Client: The target is the anti-sigma factor antagonist from Cellulomonas.

Target sequence: MHRTTSITVQDDGTVTTVRLSGEIDVTTRDAGRRAVAAAAAGGLPVVLDLREVEFIDSSGVAFLLQCHRACTSAGLDCRLRDVPRQAEVVLTVLGLRDVLPVVRDHASAGR

Starting minibinder: SLERLVELEMRDPRAFYRALAEVDDPKRAMDEVIERLPPEHRAKYDALPRFLAGDREALDEVIEFLQSQ

This is the structural model for those sequences.
């Protein structure tokens, strides 16, 4: 069952959630660009939610890095949430796992 | 299958990342692929270690490399 490919941005007053769904590749570039701008302008911590991502390639990872770069430039926290296995492998083989931290509030209390 | 992965990396990066997800040790396989790539193709990966070592300007190169695959 294929999910519809989409990138959406929601602001609940505490966190901005960028939700990715489906196959994240070069065809999502324009939607991704708009999402980066919206998230960076929001002034809240940003969560990139990957729970519904079915596939991500290098273009999709570039989008994640663009989000991270924009958030860092704006002084905002930016973390990944619910990373599926395929995406985890891509991040790991590129050495980017530690650059794009994952939300693990209570488990990652290595505060 | 290493020779196959090297060919996929150069010809079809999407298939390459799918294939990597299926091997037992993706990171080791990735390192071996990079080592066997022709120098021109291997050079694009050079921005990654520079960025990880703190060269912030390498981030733009990493993003451009990933976008172009």
């Amino acid at each position: 069952m294929h999910r519809t490919t989409s990138i959406t941005v929601q602001d609940d007053g505490t966190v901005t959630t960028v939700r990715l769904s489906g196959e994240i590749d070069v065809t999502t570039r324009d939607a991704g660009r708009r999402a980066v701008a919206a998230a960076a302008a929001g002034g809240l911590p940003v969560v990139l939610d990957l729970r519904e991502v079915e596939f991500i390639d290098s273009s999709g990872v570039a989008f994640l890095l663009q989000c991270h770069r924009a958030c860092t430039s704006a002084g905002l926290d930016c973390r990944l949430r619910d990373v599926p296995r395929q995406a985890e492998v891509v991040l790991t083989v590129l050495g980017l796992r530690d650059v794009l931290p994952v939300v693990r509030d209570h488990a990652s209390a290595g505060r | 299958s290493l020779e196959r992965l090297v060919e996929l990396e150069m010809r079809d990066p999407r298939a390459f990342y799918r294939a990597l997800a299926e091997v037992d040790d993706p990171k080791r396989a990735m390192d071996e692929v990079i080592e066997r790539l022709p120098p021109e193709h291997r050079a694009k990966y050079d921005a990654l270690p520079r960025f990880l070592a703190g060269d912030r300007e390498a981030l733009d190169e990493v993003i451009e490399f990933l976008q172009s695959q």

Consultant: All structures and effects discussed here come from computation rather than laboratory measurement.

Client: The first trial makes R14Y, F51L, D60S and Q69V in the binder. What happens?

Consultant: Predicted binding is sharply reduced. In helix 2, R14 gives up its salt bridge with target D25 for a tyrosine hydrogen bond to target E23. In helix 5, D60's salt bridge with target R69 also becomes a hydrogen bond. Binder positions 51 and 69 lose target L96 and S58, respectively. The lost charge pairs may matter, but the mutations cannot be judged separately.

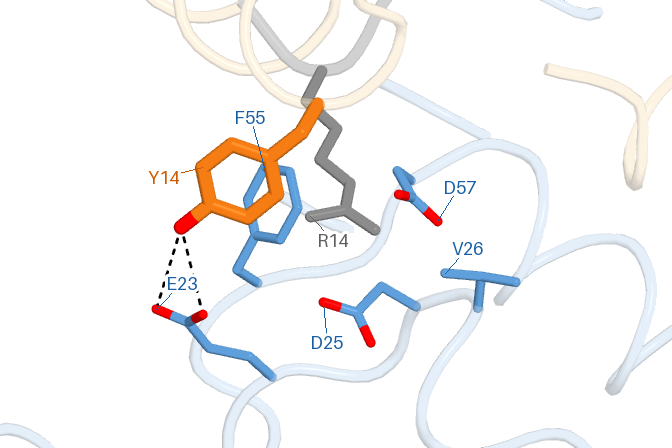
R14Y near target E23, D25 and F55, with the old side chain gray, the new one orange and target residues blue. Here and below, any dashes link polar atoms that lie close in one sampled model; the discussion ignores those that don't recur across predictions.

Client: What about R14N, P26V and L59R?

Consultant: They greatly reduce predicted binding, leaving no reliable pose. Originally P26, in helix 3, rests against target V89, and L59, in helix 5, against target L65 and R69. An arginine there might repel R69, while asparagine at 14 cannot form a salt bridge.

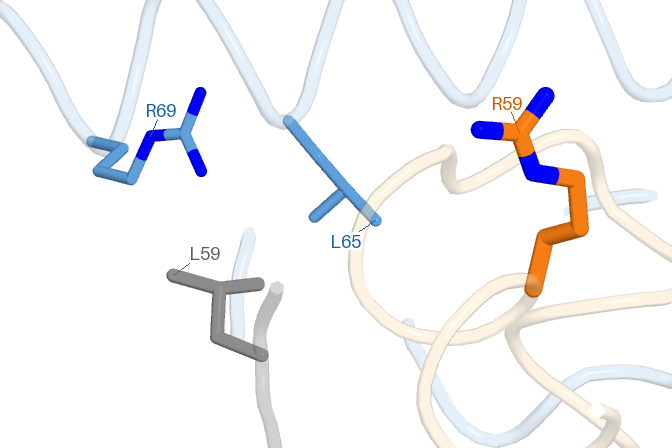
L59R beside target L65 and R69, with the variant laid onto the earlier pose.

Client: And Y17Q, L20P, L48E and L59E?

Consultant: Again predicted binding is much reduced, and the binder's placement is uncertain. Y17 normally meets target S58 and V90, while the leucines cover target V93, L96 and L65. Polar replacements probably suit these greasy surfaces poorly, and proline may disrupt helix 2.

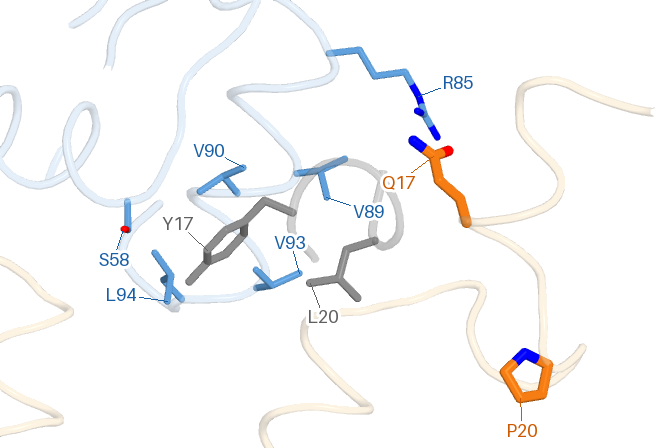
Y17Q and L20P near target S58, V90 and V93, with the variant laid onto the earlier pose.

Client: How do R14L, M30L and Q69H fare?

Consultant: Predicted binding is reduced. L14 touches target F55 and D57 but cannot pair with D25, a plausible cost. L30, in helix 3, keeps target V93, and the terminal H69 hydrogen-bonds to target S58. Binder L66 also loses target L94.

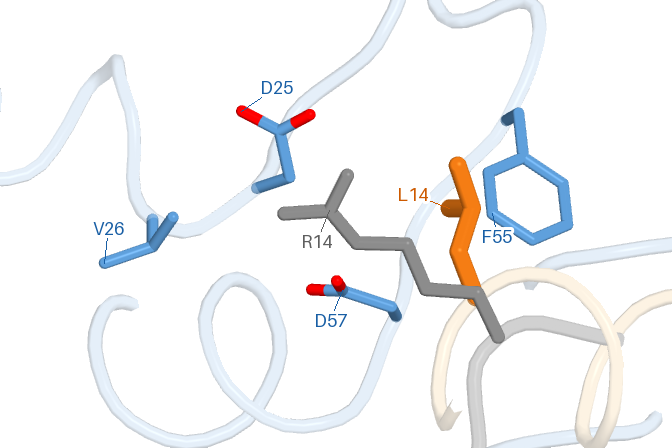
R14L near target D25, F55 and D57.

Client: Next come R18A and A21G, both in helix 2.

Consultant: The pair reduces predicted binding. A18 hardly reaches target F55, where arginine lay. G21 only grazes target R85 and V89, losing alanine's backbone hydrogen bond and packing. Both cover less surface, and glycine may loosen the helix.

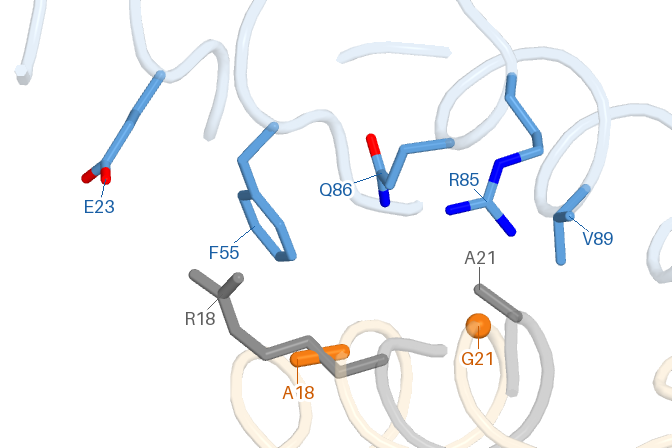
A21G and R18A near target F55, R85 and V89.

Client: What do K27F, Y45H, L48A and L66F do?

Consultant: They bring a large reduction in predicted binding. F66, in helix 5, loses leucine's hydrogen bonds to target S58 and S59 and its contact with V61. Those bonds involve the binder's backbone, so the ring may be displacing it. F27 moves from target V93 to T92, H45 skims target L94, and A48 still touches target L96.

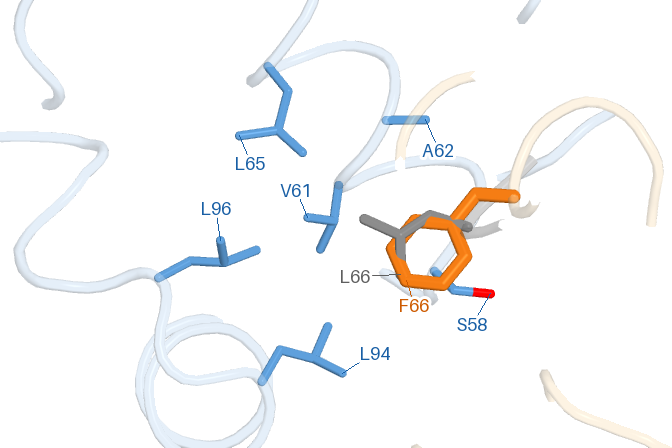
L66F among target S58, V61, A62 and L94.

Client: Suppose the mutations are Y17V and M30V.

Consultant: Predicted binding ends up heavily reduced. V17 contacts target F55 and Q86 instead of S58 and V90. V30 retains target V93, but binder K27 and L48 lose their contacts, and L66 loses its bond to target S59. Short, branched valines may fill this space poorly.

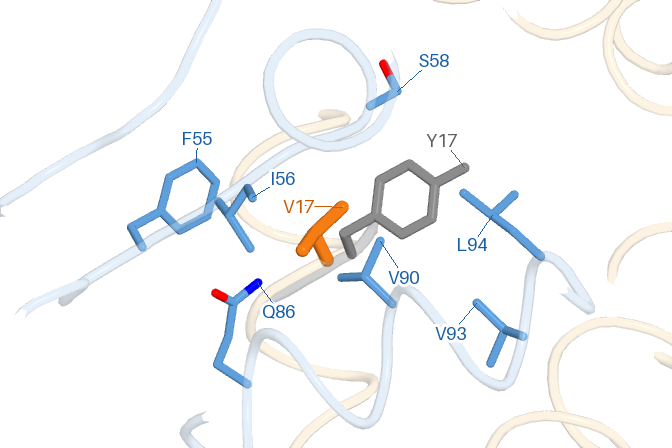
Y17V near target F55, S58, Q86 and V90.

Client: And L20F with K27S?

Consultant: Predicted binding is essentially unchanged. F20 covers target V93 as leucine did, S27 largely withdraws from it, and binder Y17 gains target L94. Either both mutations are tolerated or their effects cancel.

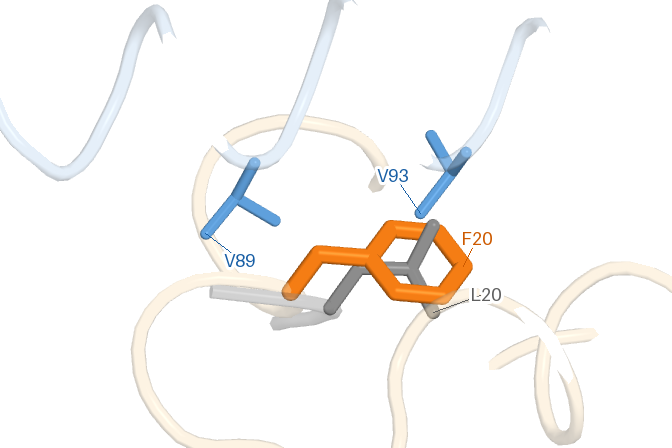
L20F beside target V89 and V93.

Client: What follows from R14N, D60E, L66H and Q69N?

Consultant: A steep reduction in predicted binding, with a shifted pose. The salt bridges to target D25 and R69 disappear. H66 hydrogen-bonds to target S58 but leaves the nonpolar V61, A62 and L94, which probably suit leucine better. Binder N69 has no steady partner.

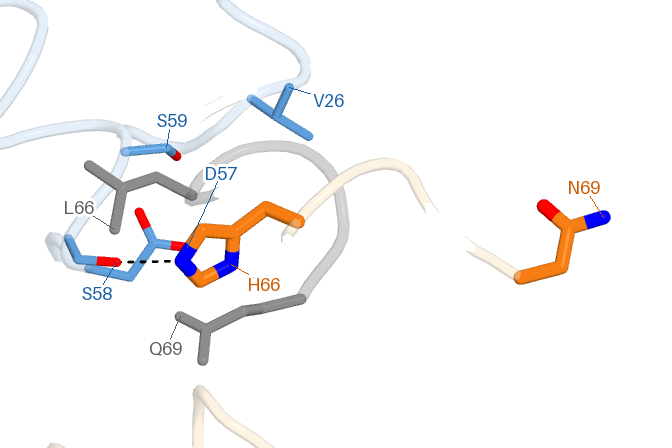
L66H and Q69N near target V26, S58 and S59, with the old binder laid onto the new pose.

Client: How about P26A and L48F?

Consultant: Predicted binding is improved, and this becomes the parent sequence. F48, in helix 4, lies against target L94 rather than L96. A26 only brushes target V89 and V93, while binder A21 gains target Q86. The ring may suit this hydrophobic patch, though neither mutation is isolated.

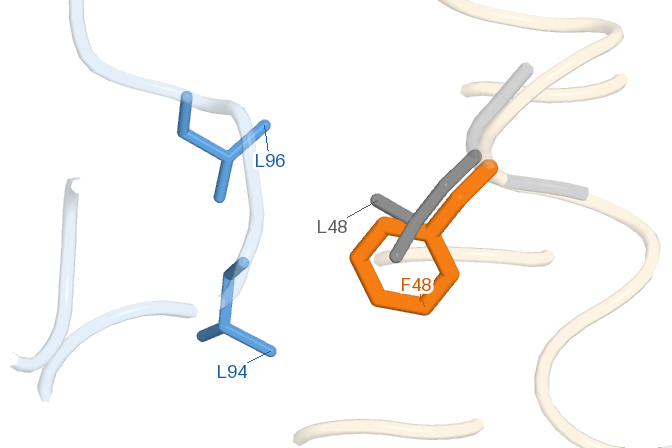
L48F beside target L94 and L96.

Client: The next trial has Y17F, R18A, K27F and F48L.

Consultant: Predicted binding is strongly reduced, with no trustworthy pose. In the parent sequence, R18 forms a salt bridge with target E23, Y17 touches target D57, S58 and V90, and K27 meets target T92 and V93. Losing that charge or the tyrosine hydroxyl could matter, but the cause is unresolved.

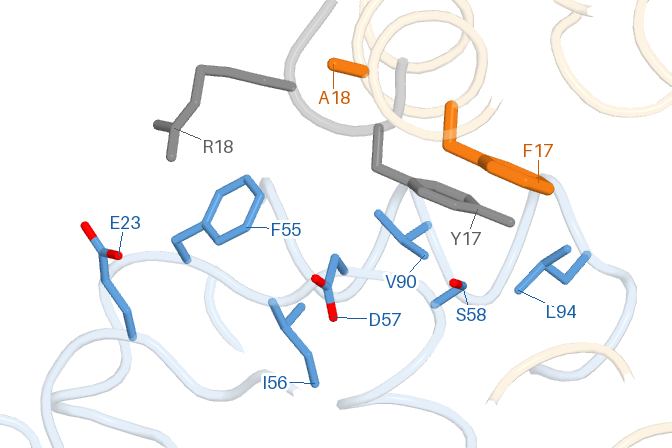
Y17F and R18A near target E23, F55, D57 and S58.

Client: What about E9H, A26P, H41Q and F48L?

Consultant: These improve predicted binding and give a new parent sequence. The restored P26 and L48 meet target V89 and L96 again, so A26 and F48 are not required. Only H9, in helix 1, and Q41, in helix 4, now differ from the start. Neither steadily touches the target, so contacts do not explain the gain.

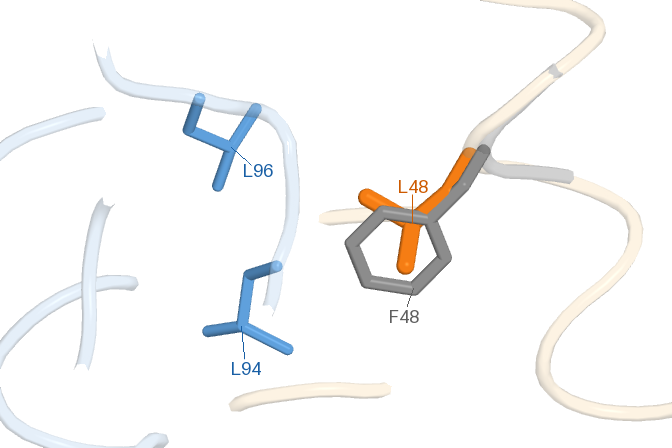
F48L beside target L94 and L96.

Client: And V23I, P49R and Q67E?

Consultant: Predicted binding is improved, so all three enter the parent sequence. In helix 5, Q67 contacted target R29, A62 and Q66; E67 instead forms a salt bridge with target R33. Binder L48 gains target L94, while L66 loses target V61. The loop residue I23 scarcely reaches target R85, and R49 has no steady contact. The charge pair may help, as may removing proline from helix 4.

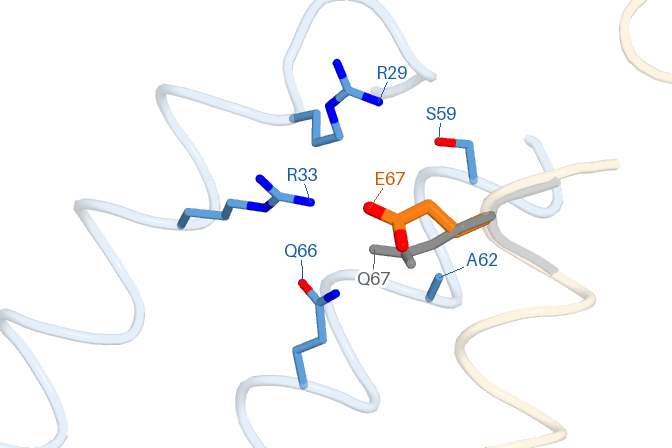
Q67E near target R29, R33, A62 and Q66.

Client: How do A21Q, K27N, M30F and I63Q compare?

Consultant: Predicted binding is reduced despite added contacts. Q21 gains target F55 and R85, F30 gains target L94, and Q63, in helix 5, hydrogen-bonds to target A62 and R69. However, N27 retreats from target T92 and V93, and binder L66 loses its bond to target S59. Isoleucine may suit target L65 better than polar glutamine does.

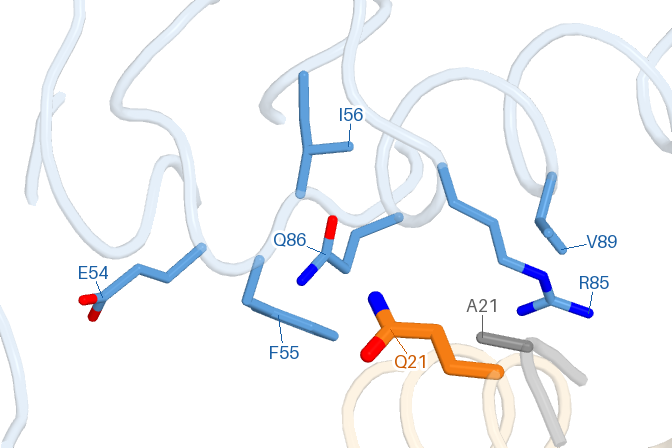
A21Q near target F55, R85 and Q86.

Client: What is the result of R18I, K27V, L48H and Q69S?

Consultant: Predicted binding is substantially reduced. I18 keeps target F55 but cannot pair with E23, and binder R14 loses its bridge to target D25. S69 loses glutamine's hydrogen bond to target S58. V27 keeps its contacts and H48 adds a bond to target L94's backbone, apparently without compensating.

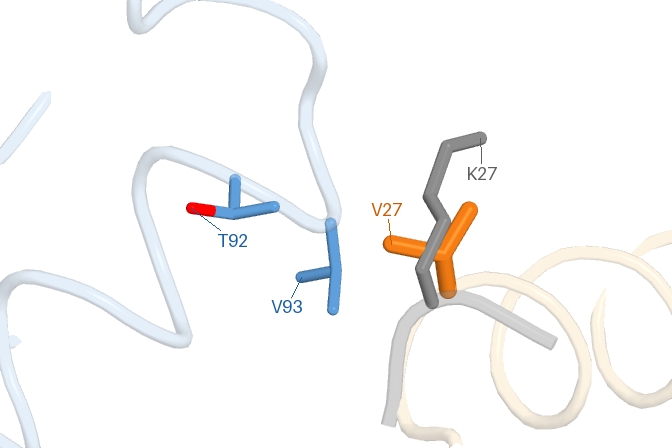
K27V beside target T92 and V93.

Client: And R14H, Y17I, K27E and L66A?

Consultant: The reduction in predicted binding is large. H14 lacks arginine's salt bridges to target E23 and D25, and I17 loses target D57 and S58. E27 keeps its contacts, but A66 retains only target A62. Shorter side chains probably leave the region around target S58 poorly covered.

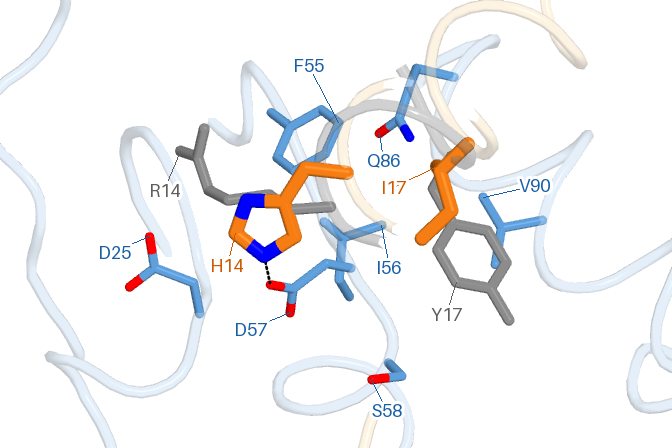
Y17I and R14H near target D25, F55, D57 and S58.

Client: Which design is best overall, and what does this target want?

Consultant: The best carries E9H, V23I, H41Q, P49R and Q67E. Its predicted binding is greatly improved over the start, with a confidently modelled interface.

Final sequence: SLERLVELHMRDPRAFYRALAEIDDPKRAMDEVIERLPPEQRAKYDALRRFLAGDREALDEVIEFLESQ

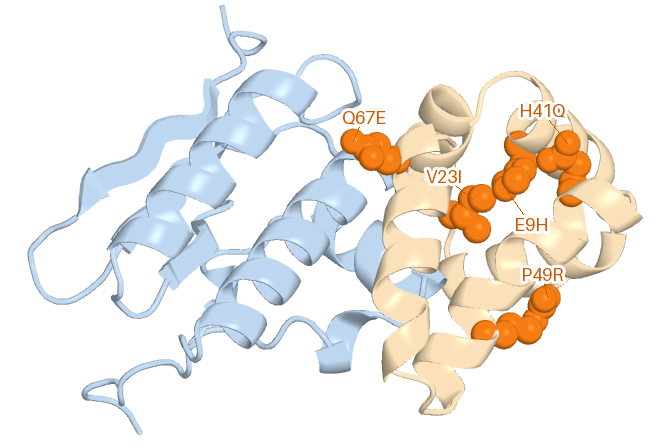
The final complex, with the target pale blue, the binder pale orange and side chains differing from the start as orange spheres.

The predictions favor binder arginines at 14 and 18, facing target E23, D25 and F55, and acids at 60 and 67, facing target R69 and R33. They favor binder Y17, L66 and Q69 around target S58. Nonpolar side chains suit binder positions 20, 26 and 30 against target V89 and V93, positions 48 and 51 against target L94, L96 and V99, and positions 59 and 63 against target L65.

They argue against removing those charges, shrinking Y17, replacing L66 or putting polar groups on the hydrophobic patches. Since every trial combines mutations, each individual preference remains an inference.